# Editing a nanobody against a Carsonella ATP synthase subunit

A phenylalanine just short of the target's C-terminus marked this site, among strands rich in aromatic side chains and loops carrying lysines and asparagines. The target was the putative F0F1-type ATP synthase epsilon subunit of Carsonella ruddii, and the binder was a 112-residue nanobody.

Target sequence: MKIYIFSENNFFKLENLIIVKIFFKNKSFQIMNNYVPTIGNIDFLFFNLKNKFYKIKLKNSFFVQKKKELKIICDNYEFL

Starting nanobody: EVQLVESGGGLVQAGGSLRLSCVASGITLGNYLMAWYRQPPGNERDWVATILSSSTTYADSVKGRFTVSRDNAKNTLYLQMNSLEPEDTATYYCWDGRRNIWGQGTLVTVSS

Predicted starting complex, target first:
């Protein structure tokens, strides 16, 4: 699974994510490859990469998912 | 106090190779998010490559030619550039994604 993060100043891409969860206002959803194309708000992103878990806090953020790609647009982010 | 300093840029002929270095001071790079960007003359800054832990991701235009690596003992991020083309001409920037810190850049010029 691929993730693109677009912040105010730049963007970057991560690939080969195994477990991807999004959180908004205490609700969580796991992102699946066969998920119907969706858009939504997001406060936190969790994922597994190379057997390590990462958590990203996102400010004023929304996501767009289509198949294996998750695009996040945010004001800023912070790895926790 | 926290700085990223790129080096290794210069003039190279098409088909050649260069290795860029990005030395961090005031912070330890660790296994956190780092990236390389480039800004061609008169154009916007483009993403080149990302490293998070040992996982690497590349822009399509450089995939197979460029390799990003990290040496935590030297607190240094590297970009190995092979099979260079004139369109690779740009100022290359190192970026620390955890602290949102940029280096000053190093110029790479690829002549035909």
């Amino acid at each position: 699974m691929k993730i693109y993060i677009f912040s105010e100043n730049n963007f970057f891409k991560l690939e080969n994510l195994i477990i991807v969860k999004i959180f908004f206002k205490n609700k969580s959803f796991q992102i699946m490859n066969n998920y119907v194309p969706t858009i939504g708000n997001i406060d936190f992103l969790f994922f597994n990469l190379k057997n390590k878990f990462y958590k990203i806090k996102l400010k004023n953020s929304f996501f767009v998912q289509k198949k294996k790609e998750l695009k996040i647009i945010c004001d800023n982010y912070e790895f926790l | 106090e926290v700085q990223l300093v790129e080096s290794g840029g210069g003039l190279v002929q098409a088909g050649g190779s260069l290795r860029l270095s990005c030395v961090a001071s005031g912070i330890t790079l660790g296994n956190y998010l780092m990236a390389w960007y480039r800004q061609p003359p008169g154009n916007e800054r483009d993403w080149v490559a990302t490293i998070l832990s040992s996982s690497t991701t590349y822009a399509d235009s450089v995939k197979g030619r460029f390799t990003v690596s990290r040496d935590n003992a030297k607190n240094t991020l590297y970009l190995q550039m092979n099979s260079l083309e004139p369109e690779d001409t740009a100022t290359y920037y190192c970026w620390d994604g955890r602290r949102n810190i940029w280096g000053q850049g190093t110029l790479v010029t690829v002549s035909s």

All structures and binding changes here were computed, not measured. Numbering runs sequentially along each chain, without an antibody scheme.

Initially, the binder's Leu33 rested on target Phe12 and Phe79, while its Leu52 met target Leu14, Phe47, Leu49, Tyr54 and Phe79. Each design was made from the running best and compared with it.

## T50N and S53D

For T50N with S53D, the predicted binding verdict was favorable. In CDR2, Thr50 had only grazed target Phe12, Lys13 and Leu14, whereas Asn50 hydrogen-bonded to the Lys13 backbone. An amide suits an exposed strand edge, which may explain the gain. Asp53, like the serine, only brushed target Tyr54, though it also approached target Lys52. Both edits were carried forward.

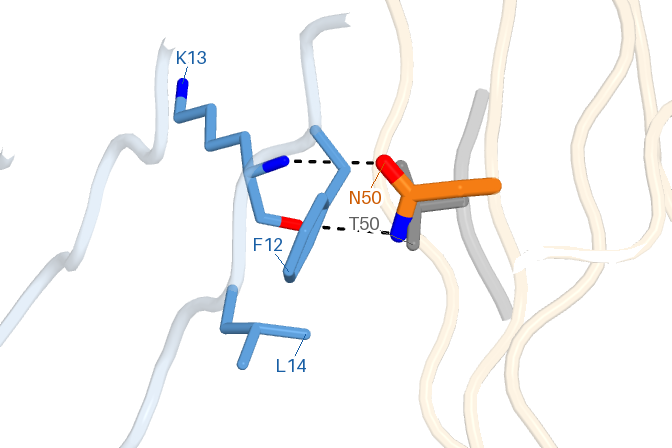
T50N, with the old side chain gray, the new one orange, and target Phe12, Lys13 and Leu14 blue. Each close-up shows one of several predicted models, with close polar atoms joined by dashes; the discussion ignores those that don't recur across predictions.

## L33R and S54F

The L33R/S54F variant's predicted affinity sank far below the running best, and no reliable pose emerged. Arginine put a charge where CDR1's Leu33 had touched target Phe12 and Phe79, plausibly a poor trade. CDR2's Ser54 had reached target Lys50 through its own backbone, and a bulky ring may have disturbed that loop.

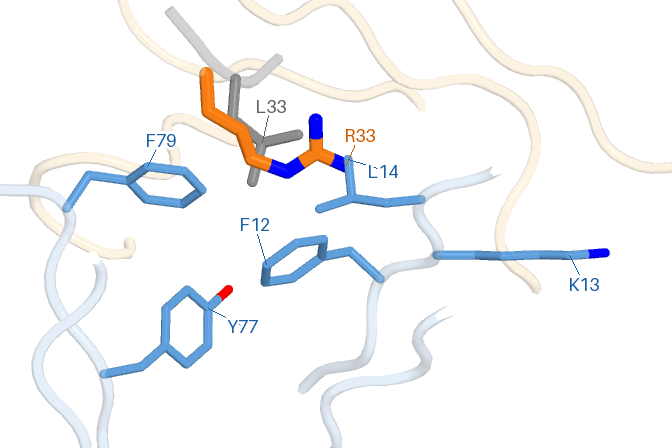
L33R beside target Phe12, Phe79 and their neighbors.

## L33N and L52Q

Once L33N and L52Q were introduced, the modelled interaction weakened sharply, leaving the binder's placement uncertain. Both leucines had covered the target's hydrophobic patch, sharing Phe79. Amides there would probably lose water without finding hydrogen-bond partners.

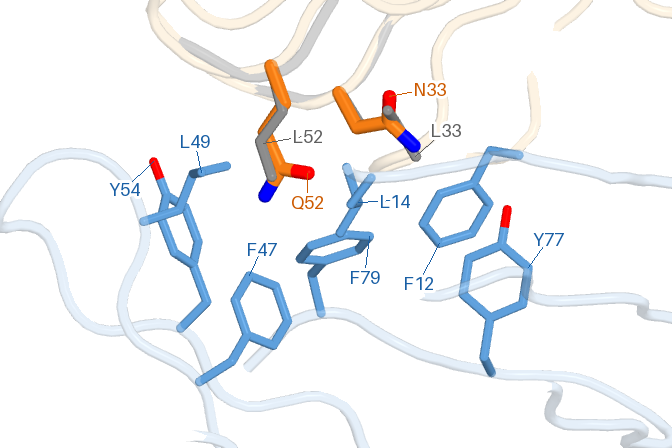
L52Q and L33N laid onto the earlier pose, near target Phe12, Phe47 and Phe79.

## N50D and W95T

With N50D and W95T, the binder was predicted to grip much worse and had no dependable pose. Aspartate lacks the amide donor that Asn50 could offer the target's Lys13 backbone. In CDR3, threonine removed the broad ring that had lain against target Asn10. Either loss could have been responsible.

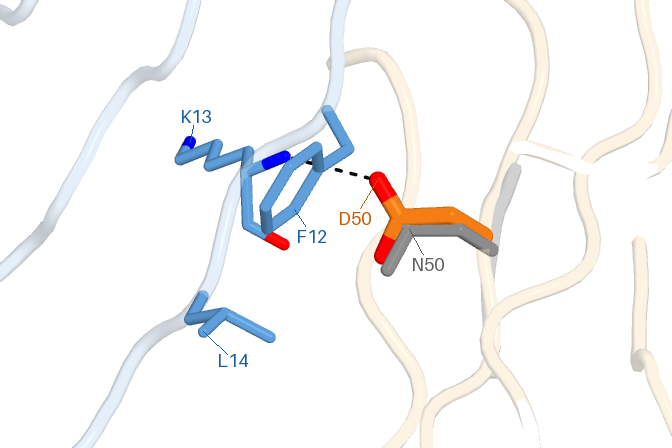
N50D near target Phe12, Lys13 and Leu14.

## Y32N and T57S

Looking at Y32N and T57S, the computed verdict was favorable. CDR1 position 32 made no consistent target contact before or after. In CDR2, Ser57 kept threonine's hydrogen bond to the target's Lys13 backbone, gave up contact with Leu14 and added a hydrogen bond to Glu15. Dropping the methyl may have let the hydroxyl settle better. The binder's Asn50 also gained contact with target Phe12, and both edits were kept.

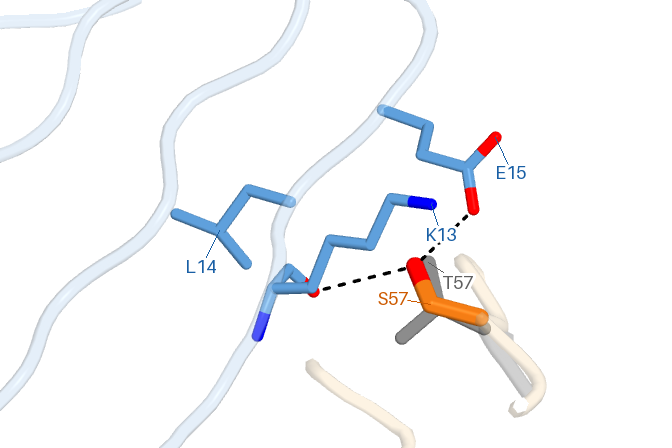
T57S alongside target Lys13, Leu14 and Glu15.

## N50G and S54Q

The N50G/S54Q variant's expected affinity fell well below the running best, with no trustworthy pose. Glycine removed the side chain that had touched target Phe12 and bonded to the Lys13 backbone. The binder's Ser54 had by then been hydrogen-bonding to target Lys50, and the longer glutamine may have overshot that partner.

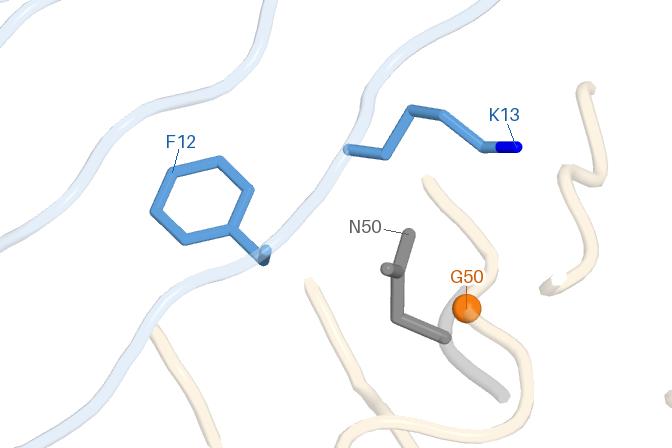
N50G next to target Phe12 and Lys13.

## N31D and R98V

After N31D and R98V went in, the predicted interaction strengthened. CDR1's Asn31 had hardly reached target Lys52, but Asp31 formed a salt bridge with it, while the binder's Asp53 lost its own bridge to that lysine. In CDR3, Val98 leaned on target Phe79 as arginine had. Shedding positive charge may have suited this lysine-rich target. Both edits joined the running best.

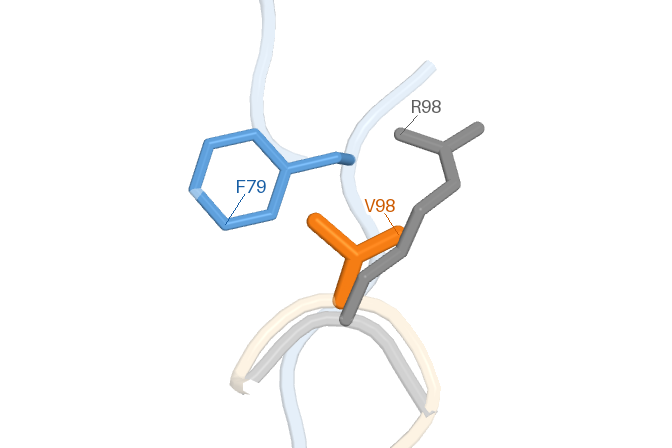
R98V against target Phe79.

## Y58R and G97W

With Y58R and G97W, the modelled grip was far worse, and the pose became unreliable. CDR2's Tyr58 had only skimmed target Glu15, so there was little direct contact to lose. CDR3's Gly97 had made a backbone hydrogen bond to target Tyr77, a close approach that tryptophan could easily have obstructed.

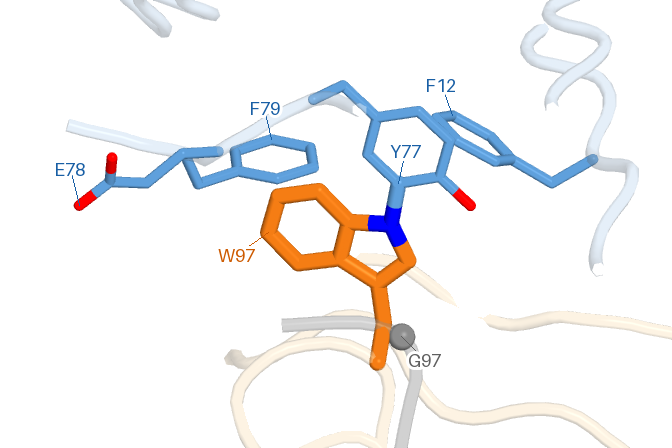
G97W near target Phe12, Tyr77, Glu78 and Phe79.

## L33I and L52I

For L33I with L52I, the predicted verdict was strongly unfavorable. Both isoleucines kept the leucines' hydrophobic partners, but the binder lost Asn50's contact with target Phe12 and Gly97's hydrogen bond to target Tyr77. Branching nearer the backbone at one of these positions may have shifted the fit, though the contacts hardly explained so large a drop.

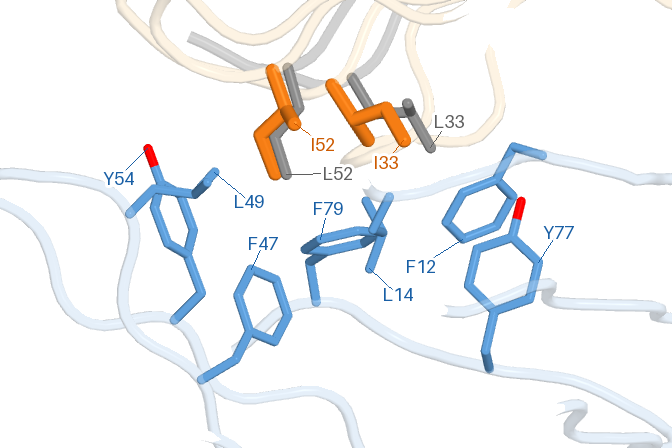
L52I and L33I among target Phe12, Leu14, Phe47, Leu49, Tyr54, Tyr77 and Phe79.

## S55G and S57L

The S55G/S57L variant's computed affinity dropped far beneath the running best, and no convincing pose remained. Glycine removed the CDR2 side chain that had touched target Leu49. Leucine at binder position 57 had no hydroxyl for the Lys13 backbone or Glu15, and probably suited that polar stretch of target poorly.

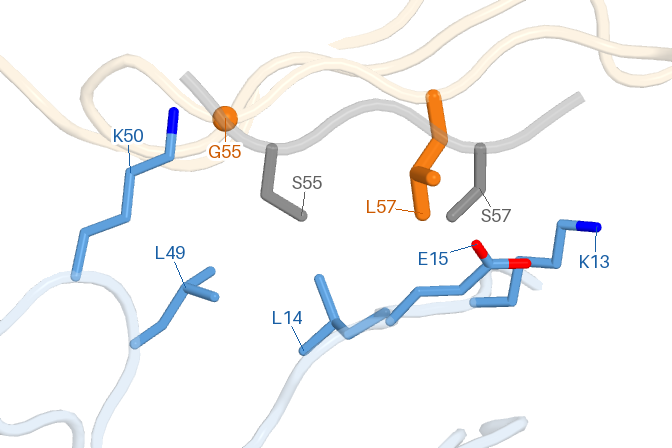
S57L and S55G near target Lys13, Glu15, Leu49 and Lys50.

## N50F and W95Y

Once N50F and W95Y were introduced, the predicted interaction weakened greatly, with no settled pose. Phenylalanine offered bulk but no side-chain hydrogen bond to the target's Lys13 backbone. Tyrosine kept binder position 95 aromatic, but may not have covered target Asn10 and Tyr77 as tryptophan had.

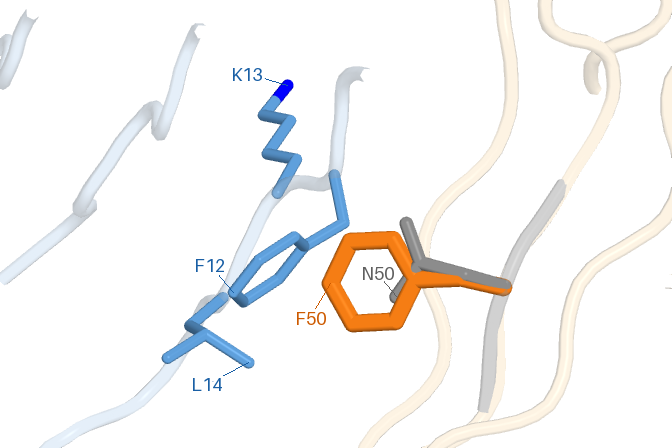
N50F laid onto the earlier pose, beside target Phe12, Lys13 and Leu14.

## N50F and W95D

With N50F and W95D, the expected grip was much poorer, and the binder could not be placed with confidence. Aspartate substituted a small, charged group for the ring against target Asn10 and Tyr77. Since both designs containing N50F fared badly, that edit was a suspect, but both had also lost Trp95.

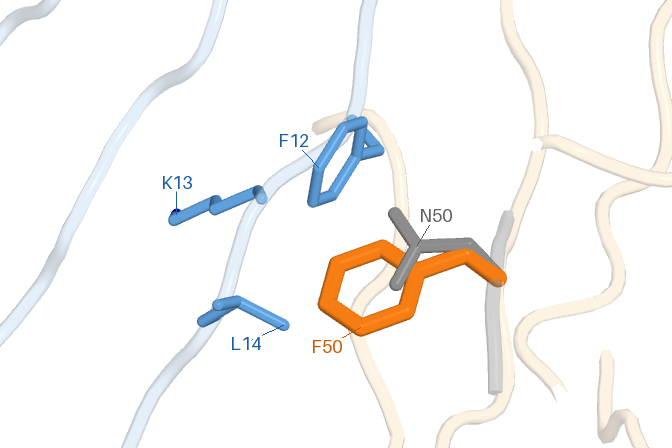
N50F superimposed on the earlier pose, with target Phe12, Lys13 and Leu14.

## D31T and L52I

Looking at D31T and L52I, the modelled verdict was favorable. Thr31 traded the salt bridge to target Lys52 for side-chain and backbone hydrogen bonds to target Tyr54. Ile52 kept all of leucine's partners. The binder's Asp53 gained hydrogen bonds to the backbone of target Lys50 and Asn51, which may have offset those lost by its Ser54 and Ser57.

Both edits were carried forward. Isoleucine was evidently acceptable at 52 here, making L33I the likelier cause of the earlier drop with L33I/L52I.

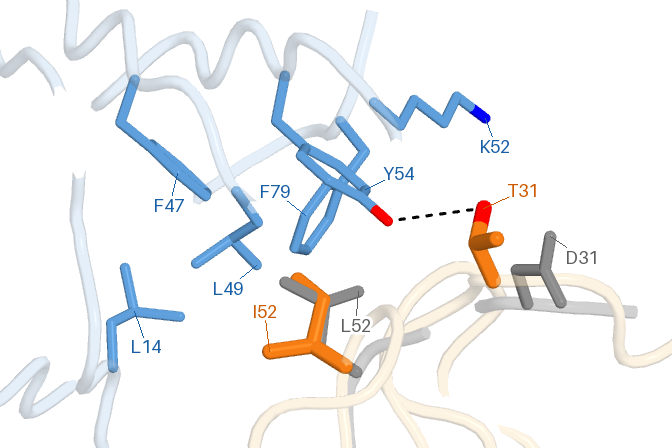
L52I and D31T with target Leu14, Phe47, Leu49, Lys52, Tyr54 and Phe79.

## L33F and S57K

The L33F/S57K variant's predicted affinity ended far below the running best, without a credible pose. Phenylalanine was hydrophobic but perhaps the wrong shape for Leu33's place against target Phe12 and Phe79. Lysine might have paired with target Glu15, but it replaced Ser57's short hydrogen bond with a long, positive side chain near target Lys13.

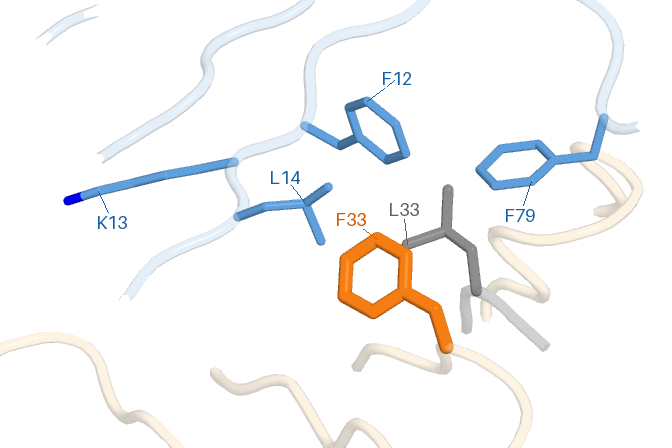
L33F beside target Phe12, Phe79 and their neighbors.

## L33V and S55Y

After L33V and S55Y went in, the computed interaction weakened severely, and the pose was uncertain. Valine may have been too short to reach target Phe12 and Phe79. The binder's Ser55 had been touching target Leu49 and hydrogen-bonding to Asn16 and the Glu15 backbone, an arrangement tyrosine probably could not reproduce.

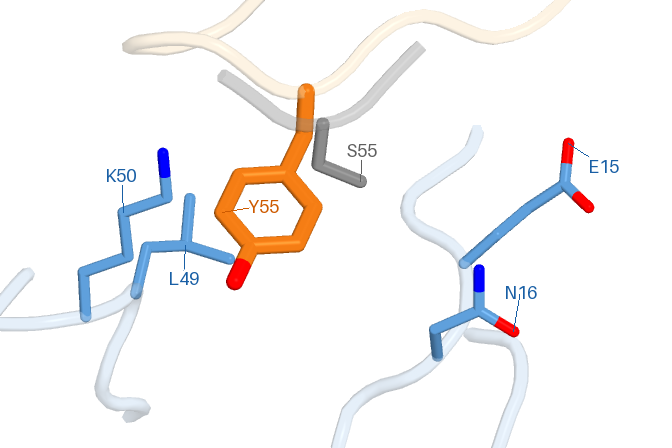
S55Y near target Glu15, Asn16, Leu49 and Lys50.

## T31D and N50T

With T31D and N50T, the binder was predicted to grip far worse. Asp31 regained the salt bridge to target Lys52 but gave up the hydrogen bonds to target Tyr54. Thr50 kept a hydrogen bond to the target's Lys13 backbone, so that bond alone could not explain a preference for asparagine. The binder's Asp53 lost its bonds to the target's Lys50 and Asn51 backbone, and its Ile52 left target Leu14. New framework contacts with target Asn10 and Phe12 apparently did not compensate.

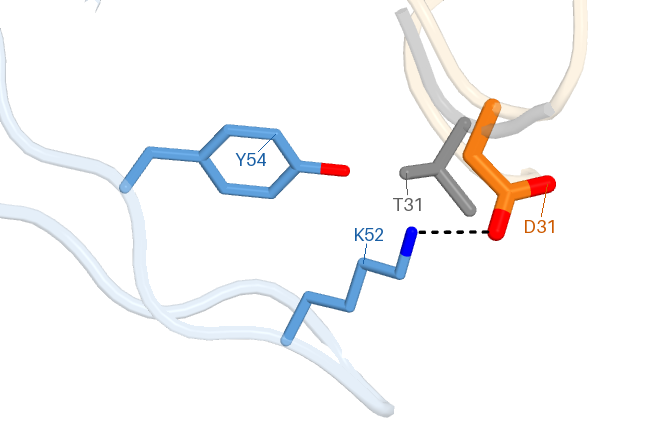
T31D beside target Lys52 and Tyr54.

## What the predictions favor

The overall best came from the D31T/L52I step and carried N31T, Y32N, T50N, L52I, S53D, T57S and R98V relative to the start. It was predicted to bind far better than the starting nanobody, with a confidently modelled interface.

Final sequence: EVQLVESGGGLVQAGGSLRLSCVASGITLGTNLMAWYRQPPGNERDWVANIIDSSTSYADSVKGRFTVSRDNAKNTLYLQMNSLEPEDTATYYCWDGVRNIWGQGTLVTVSS

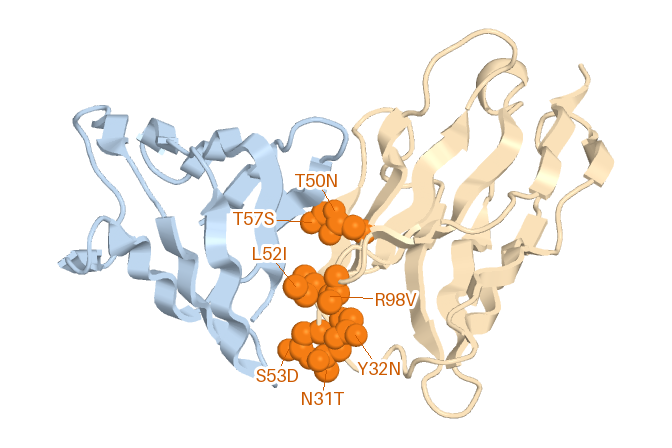
The final complex, with the target pale blue, the binder pale orange and side chains that differ from the start as orange spheres.

Because edits came in pairs, individual preferences remain inferences. Over the target's hydrophobic patch, the predictions favored aliphatic binder residues: leucine at 33 against Phe12 and Phe79, isoleucine or leucine at 52 against Leu14, Phe47, Leu49, Tyr54 and Phe79, and valine at 98 against Phe79.

Around that patch, they favored compact hydrogen-bonding side chains. The binder's Asn50, Ser55 and Ser57 followed the target from Lys13 to Asn16, its Asp53 held the Lys50–Asn51 loop, and its Thr31 met Tyr54. The binder's Trp95 covered target Asn10 and Phe12, its Gly97 bonded to Tyr77, and framework Tyr37 and Trp47 supported the Phe11 strand.

The predictions argued against replacing the binder's Leu33, even conservatively, and against giving up Trp95 or Gly97. Designs with a polar residue at 52, glycine or an aromatic ring at 50 or 55, aspartate at 50, or a larger side chain such as phenylalanine or glutamine at 54 and leucine or lysine at 57 also fared much worse.